User: The target is a bacterial four helix bundle protein: MAAASSQEIRPPQSEIQNSKLSPEAMKARTKQFALRIIRVVQALPERNRTADVIGRQLLRAGTSVGANYRAACRAKSRADFISKMGTVEEEADEVLYWMELLIESNLVKKEKLESLMAEGHEIVAIIVSSINTARHGPRKN

The starting minibinder is: MTKHERRARELQNDAVDVFYRAKAYGMPKEEALRLLGEVEAAADDAWDKVKNLPGAKKARKQVKNVQDLIEFFKSFLEEGKVLNN

Structure prediction before any mutation:
């Protein structure tokens, strides 16, 4: 009935009410994550080929997390949602990798990235949890 | 990789290059917005070629992602009205 359409995408109240994991909260969170990454790129040393290579990849991956999350929120089916969220997970994990390279190549001090990397790990965990929930949710024909 | 998927990747790289140069190398904002407009037009053309193409779901997703990314970059560079800060 009409309740079925409201249930197809919306998680139960208890799953959302206790976290900042609602779709709107996550859109804002991934946008803020992208903005923090842009600031990292702006702070990279000029005229440094390694910083340029890593910075371009970090910028691409970091801004794609939010862009792809918004696309996942418009998914047309559970399977489509899972597929699109997989892309978000891949991009977020790639961001963590580039930030590790910035630290280990001594282009950015570890303390400057620790908070942002922690946020990246939380975003990955949230995305993985959302994928698992979508996979294990009730399946009607 | 299909030619349409390759095109989407090229457009994404173009958009990122413009934005990176604006943010990391100080390209003037007006020039960056003009170049992003050119990439946007090319992305719209790419969308037209794949929007009704059978078997091109992956390319369509990639082109949409490029369009979304360009809008994000333009909004950030244009600043104040959209206020992504």
């Amino acid at each position: 009935m009409a309740a079925a359409s409201s249930q197809e995408i919306r998680p139960p109240q208890s799953e959302i009410q206790n976290s900042k994991l609602s779709p709107e909260a996550m859109k804002a969170r991934t946008k803020q994550f992208a903005l923090r990454i842009i600031r990292v790129v702006q702070a990279l040393p000029e005229r440094n080929r390694t910083a340029d290579v890593i910075g371009r990849q970090l910028l691409r991956a970091g801004t794609s997390v939010g862009a792809n999350y918004r696309a996942a929120c418009r998914a047309k089916s559970r399977a489509d949602f899972i597929s699109k969220m997989g892309t978000v997970e891949e991009e977020a994990d790639e961001v963590l990798y580039w930030m590790e390279l910035l630290i280990e190549s001594n282009l950015v001090k570890k303390e400057k990235l620790e908070s942002l990397m922690a946020e990246g790990h939380e975003i990955v965990a949230i995305i993985v949890s959302s994928i698992n929930t979508a996979r294990h949710g009730p399946r009607k024909n | 990789m299909t030619k349409h998927e390759r095109r989407a990747r090229e457009l994404q790289n173009d958009a990122v290059d413009v934005f990176y140069r604006a943010k990391a190398y100080g390209m003037p904002k007006e020039e960056a917005l003009r170049l992003l407009g050119e990439v946007e037009a090319a992305a719209d053309d790419a969308w037209d070629k794949v929007k009704n193409l059978p078997g091109a779901k992956k390319a369509r997703k990639q082109v949409k992602n490029v369009q979304d990314l360009i809008e994000f970059f333009k909004s950030f560079l244009e600043e104040g009205k959209v206020l992504n800060n």

Advisor: All structures and binding effects discussed here are computed predictions, not experimental findings.

User: If D17W were the only difference from the starting design, would binding remain the same?

Advisor: No, it is predicted to decrease. Asp17, on the binder's first helix, forms a salt bridge with target Arg56. Tryptophan removes that negative charge, a plausible cause of the loss, though the variant cannot be placed reliably enough to read its contacts. The starting design remains the incumbent, the best so far.

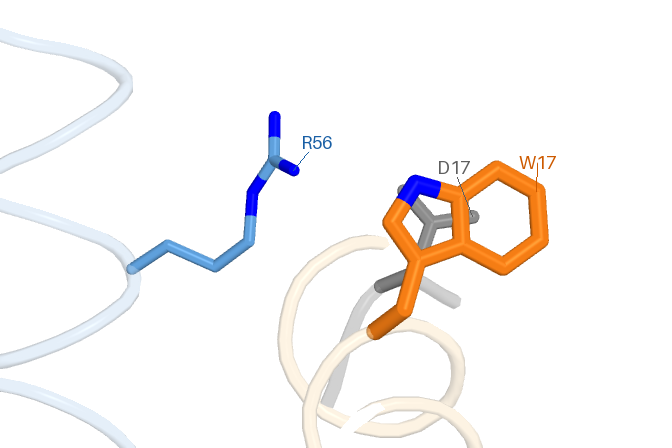
D17W beside target Arg56, with the old side chain in gray, the new one in orange and the target residue in blue. In every panel, a dashed line is a polar contact in that particular model; the discussion ignores those that don't recur across predictions.

User: Is binding enhanced by the D17Y variant?

Advisor: No, predicted binding is diminished, so Asp17 stays. The binding geometry is again uncertain. Tyrosine can hydrogen bond, but its neutral hydroxyl is presumably a poor substitute for a carboxylate opposite target Arg56.

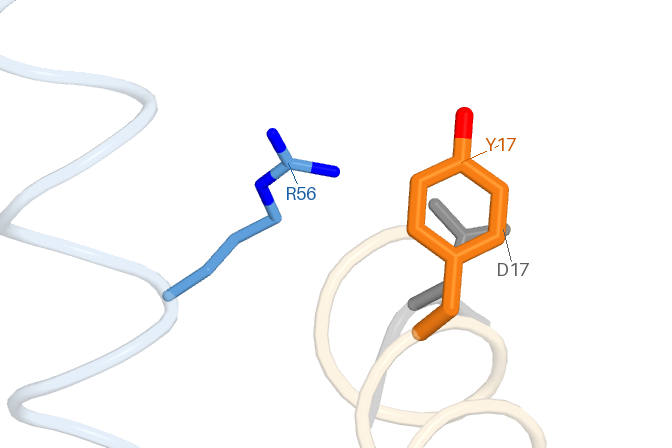
D17Y beside target Arg56.

User: Does the V16L variant enhance binding?

Advisor: No, it reduces predicted binding and is set aside. Binder Val16, on the first helix, rests against target Arg60. The longer leucine may fit that space badly, but without a dependable model of this complex, that is conjecture.

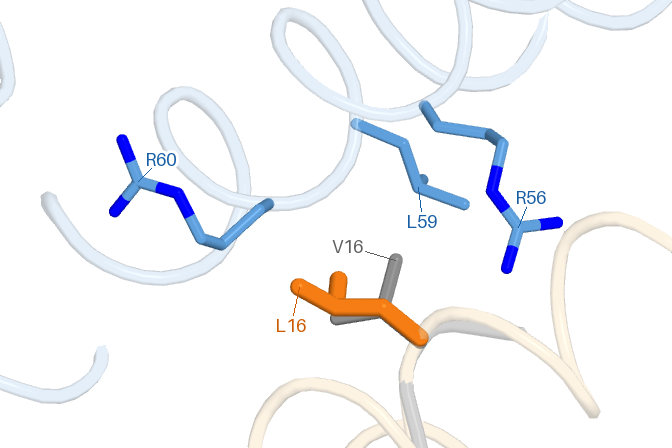
V16L laid onto the earlier design's pose, with target Arg56, Leu59 and Arg60.

User: Characterise the binding outcome of K23T.

Advisor: Greatly improved binding is predicted, and this variant becomes the incumbent. Lys23, on the binder's first helix, lies against target Ile38 and Gln42. Threonine keeps the Ile38 contact and makes a backbone hydrogen bond to Gln42. Binder Val82, in the terminal loop, gains the same interactions, and binder Tyr25 hydrogen bonds to the backbone of target Arg47. The shorter side chain may let the surrounding binder settle closer.

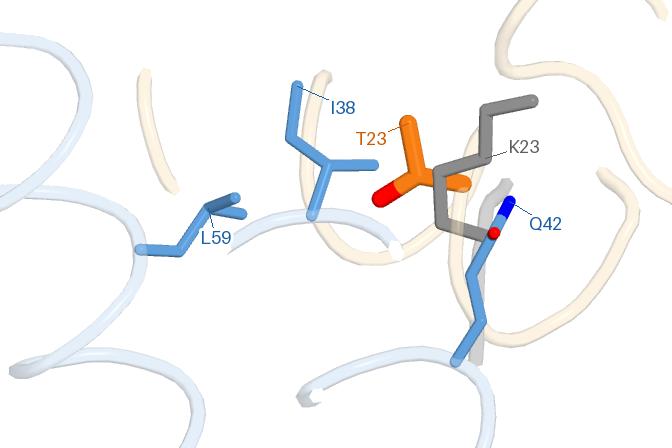
K23T with target Ile38, Gln42 and Leu59.

User: If F76L were adopted, would it be worth keeping?

Advisor: Yes, predicted binding improves, and it joins K23T in the incumbent. Phe76, on the binder's third helix, contacts target Lys31, Ala34, Leu35 and Ile38, whereas leucine retains only Lys31. Binder Asp68 gains packing with target Ala71, but binder Tyr20 loses target Gly55, and binder Tyr25 loses its hydrogen bonds to target Arg47 and Asp52. These contacts do not readily explain the gain.

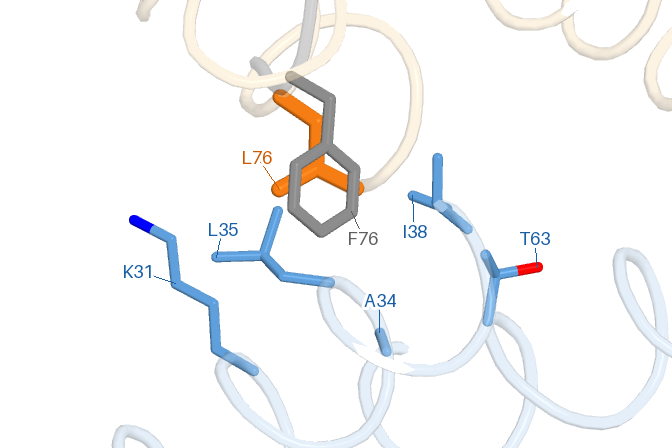
F76L with target Lys31, Ala34, Leu35, Ile38 and Thr63.

User: How would binding shift if the binder took on N13E and N65P?

Advisor: It is not expected to shift, and neither mutation is kept. Binder position 13, on the first helix, has no lasting target contact as either residue. On the third helix, Asn65 only grazes target Asn68 and Thr87, and proline grazes Asn68, so there seems to be little interaction to lose.

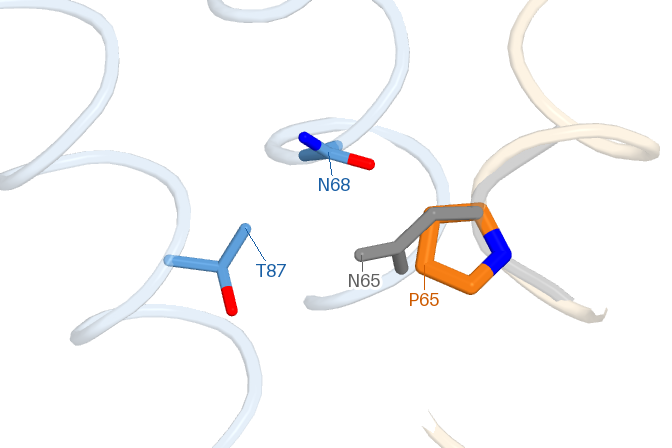
N65P with target Asn68 and Thr87.

User: If K61N were the only difference from the incumbent, would binding remain the same?

Advisor: No, it is predicted to decrease, so Lys61 stays. From the binder's third helix, this lysine hydrogen bonds to target Ser83 and Thr87. Asparagine seems too short to do so and merely brushes target Lys84. Binder Asp68 also loses its packing with target Ala71, although binder Tyr25 regains its hydrogen bond to target Asp52.

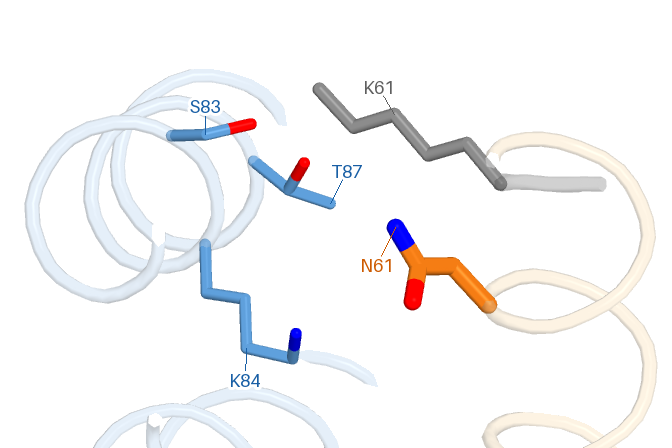
K61N with target Ser83, Lys84 and Thr87.

User: Is binding enhanced by the variant combining D17W and E71Y?

Advisor: No, modelled binding is diminished, and the incumbent stands. Binder Asp17 gives up its salt bridge to target Arg56, which tryptophan hardly reaches. Glu71, on the binder's third helix, gives up its bridge to target Arg74, and tyrosine finds no stable partner. Again binder Asp68 loses target Ala71 while binder Tyr25 bonds to target Asp52. Lost charge pairing is the likely cause, though the share due to E71Y is unknown.

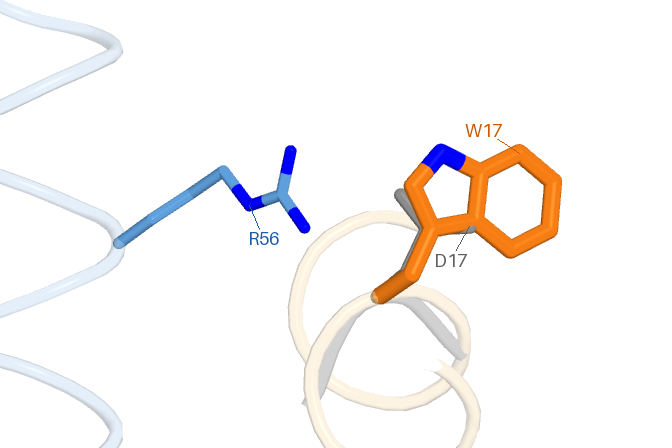
D17W from the paired variant, with target Arg56.

User: Does the variant with A24K and D68N enhance binding?

Advisor: Yes, it enhances predicted binding, and both mutations enter the incumbent. Ala24, on the binder's first helix, has no persistent target contact, but lysine hydrogen bonds to the backbone of target Val41, Gln42 and Leu44. A target helix gives way to a loop here, an arrangement that typically leaves carbonyls free for an ammonium group. Binder Tyr25 also settles against target Glu46.

On the third helix, binder Asp68 trades packing with target Ala71 and a salt bridge to target Arg74 for asparagine's glancing contacts. The new hydrogen bonds may outweigh that loss, but neither mutation appears alone, so the credit belongs to the pair.

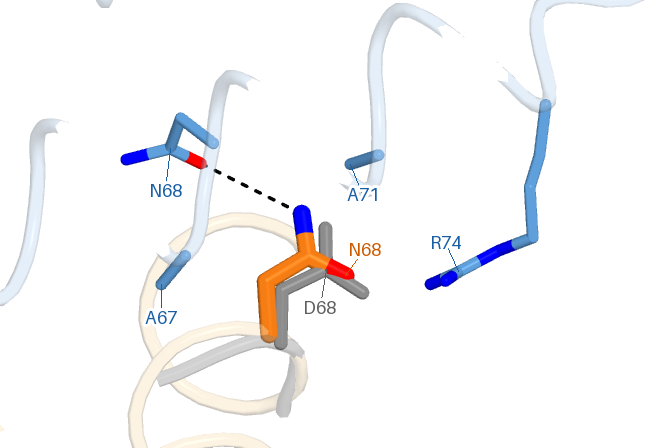
D68N with target Ala67, Asn68, Ala71 and Arg74.

User: Characterise the binding outcome of N65S.

Advisor: Essentially unchanged binding is predicted, so Asn65 stays. Serine replaces this binder residue's faint contacts with a hydrogen bond to target Asn68, and binder Lys81 no longer sits close to the similarly charged target Lys31. Both changes look helpful, yet they bring no clear benefit.

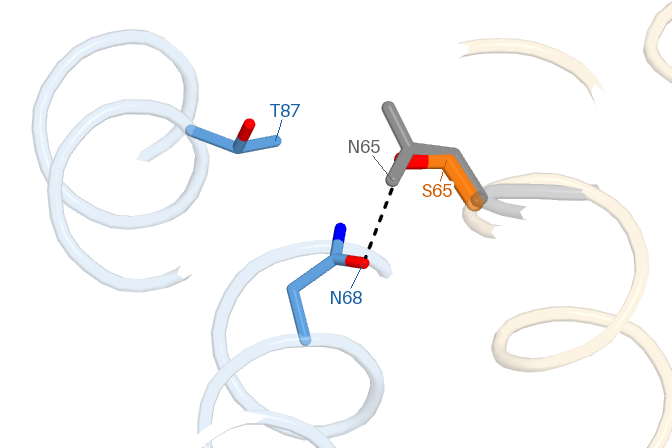
N65S with target Asn68 and Thr87.

User: If Y25D were adopted, would it be worth keeping?

Advisor: Not especially; predicted binding barely changes, and the incumbent stands. Tyr25, on the binder's first helix, leans on target Glu46, and aspartate puts a negative charge near that acid. Binder Lys24 gains packing with target Val41, which might offset some repulsion.

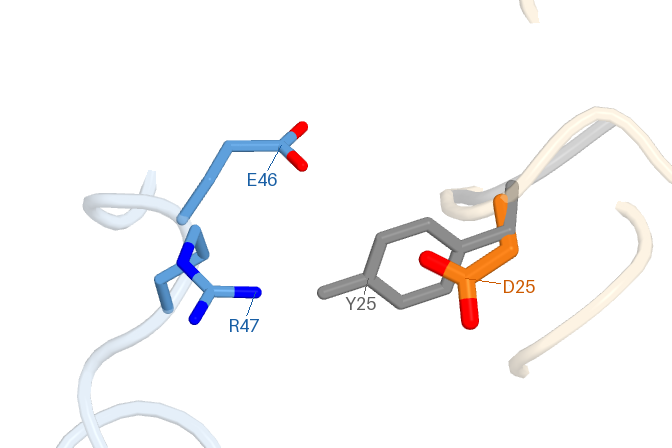
Y25D with target Glu46 and Arg47.

User: How would binding shift with T23V and L83I?

Advisor: The prediction is that it would hardly shift, and neither is kept. Valine at binder position 23 preserves threonine's packing with target Ile38 and backbone hydrogen bond to target Gln42. In the binder's terminal loop, Leu83 only skims Gln42, and isoleucine makes no sustained contact. Binder Lys24 gains packing against Gln42, with no evident advantage.

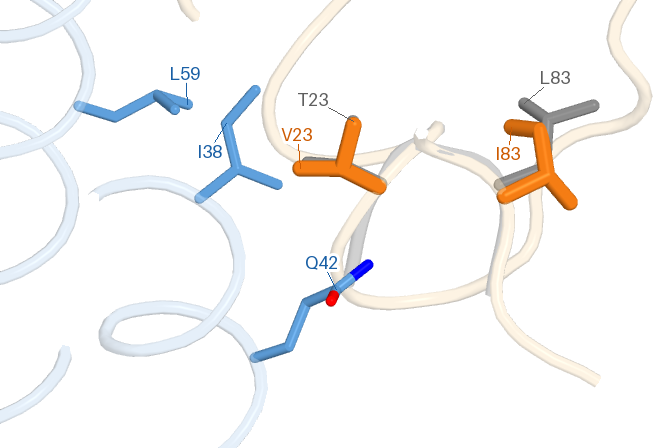
T23V and L83I with target Ile38, Gln42 and Leu59.

User: If N65D were the only difference from the incumbent, would binding remain the same?

Advisor: Yes, it is expected to stay about the same, and the mutation is left out. Aspartate, like binder Asn65, scarcely meets target Asn68 and Thr87. Binder Leu69 loses contact with target Ser64 at no apparent cost.

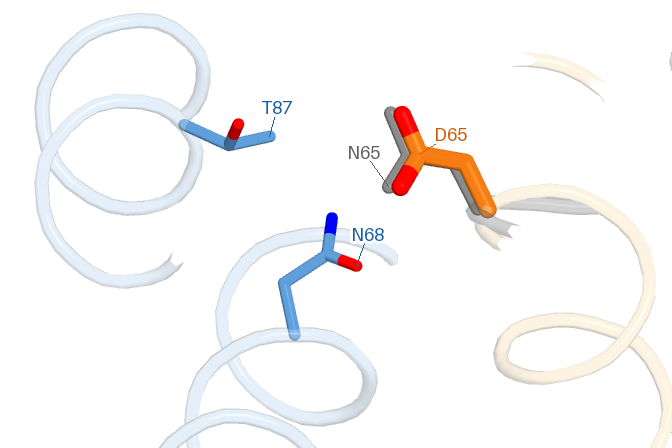
N65D with target Asn68 and Thr87.

User: Is binding enhanced by the N84I variant?

Advisor: No, computed binding is essentially unaltered, so Asn84 stays. Either side chain at this binder loop position only brushes target Gln42, so isoleucine probably buries little of its hydrophobic surface.

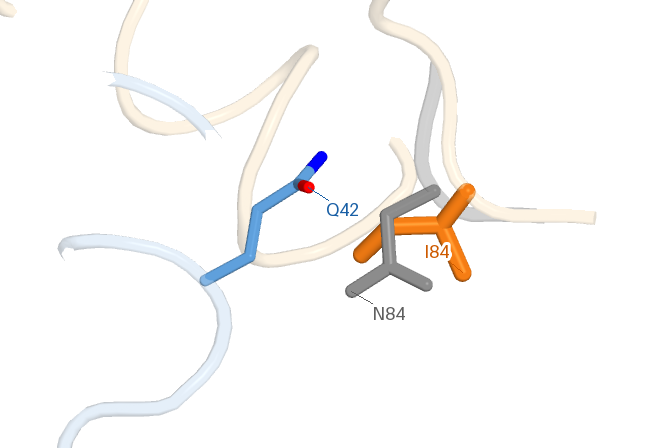
N84I beside target Gln42.

User: Does the L69R variant enhance binding?

Advisor: No, it reduces predicted binding and is dropped. Leu69, on the binder's third helix, nestles against target Thr63 and Ser64. Arginine hydrogen bonds to Thr63 and the backbone of target Arg60, but brings its positive charge close to that of Arg60. Binder Gln12 also loses its packing there. Repulsion and lost packing plausibly outweigh the gains, which include contacts from binder Asn13 and Val16 to target Arg56 and from binder Tyr25 to target Asp52.

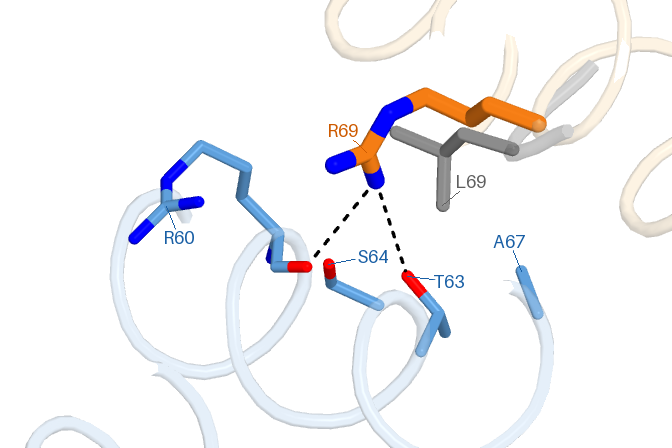
L69R with target Arg60, Thr63, Ser64 and Ala67.

User: Characterise the binding outcome of V16K.

Advisor: Severely impaired binding is predicted, so Val16 stays. Lysine still lies against target Arg60, as valine does, but now sets one positive charge beside another. Binder Lys61 also loses its hydrogen bond to target Thr87. Repulsion probably contributes, and since neutral leucine also fares worse here, size or shape may matter too.

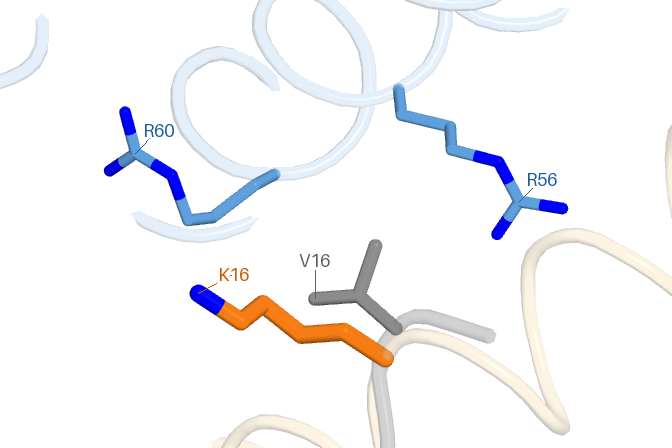
V16K with target Arg56 and Arg60.

User: If T23V were adopted alone, would it be worth keeping?

Advisor: Not especially; modelled binding barely changes, and Thr23 stays. Valine holds the same contacts with target Ile38 and Gln42, suggesting that compact shape matters more than threonine's hydroxyl. Binder Tyr20, Lys24 and Tyr25 gain contacts with target Gly55, Gln42 and Asp52 respectively, without a clear payoff.

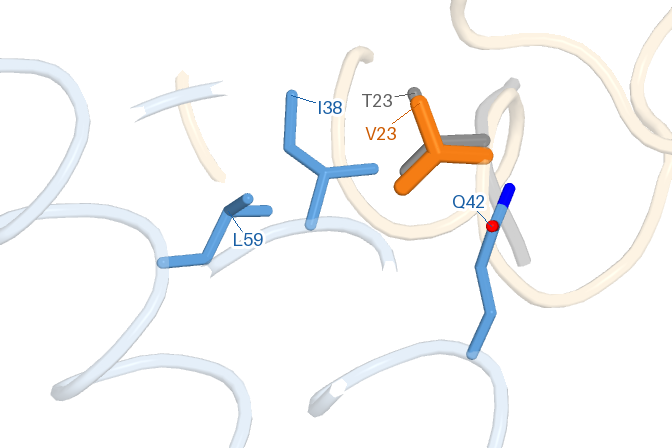
T23V with target Ile38, Gln42 and Leu59.

User: How would binding shift if the binder took on Y25R?

Advisor: It is not predicted to shift appreciably, and the incumbent stands. Arginine replaces binder Tyr25's packing against target Glu46 with salt bridges to target Glu46 and Asp52. Binder Lys24 also pairs with Glu46 and contacts target Val41. The contacts alone do not explain the flat result, though salt bridges often barely repay the cost of shedding water.

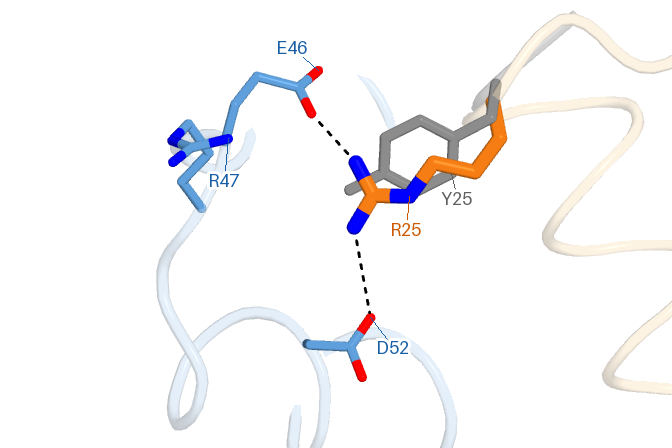
Y25R with target Glu46, Arg47 and Asp52.

User: Which design is best overall?

Advisor: The incumbent carrying K23T, A24K, D68N and F76L, which is predicted to bind far better than the start, with a confidently modelled interface.

Its sequence is: MTKHERRARELQNDAVDVFYRATKYGMPKEEALRLLGEVEAAADDAWDKVKNLPGAKKARKQVKNVQNLIEFFKSLLEEGKVLNN

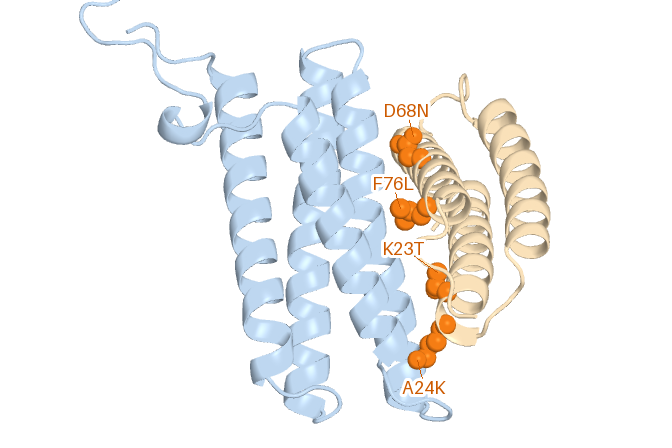
The whole final complex, with the target in pale blue, the binder in pale orange and the side chains that differ from the start as orange spheres.

User: What does this target want from a binder?

Advisor: On the binder's first helix, the predictions favor a small, uncharged Val16 against target Arg60, an acidic Asp17 opposite target Arg56, and a compact threonine or valine at 23 against target Ile38. Lys24, reaching the target backbone, is favored together with binder Asn68. Binder Phe19 and Tyr20 cover the hydrophobic patch of target Ile38, Val41 and Leu59, though no variant tests them.

On the third helix, they favor a long hydrogen bond donor, Lys61, near target Thr87, a nonpolar Leu69 against target Thr63, and leucine over phenylalanine at 76. Binder Glu71 pairs with target Arg74, but its value is not isolated. Binder Phe72 packs broadly and Glu79 pairs with target Lys31, both untested.

For predicted binding, avoid positive charge beside target Arg60, larger side chains at binder position 16, aromatics at 17 and shortening Lys61 to asparagine. Binder positions 13, 25, 65, 83 and 84 tolerate the mutations tried but gain nothing clear from them, even where a new hydrogen bond or salt bridge appears.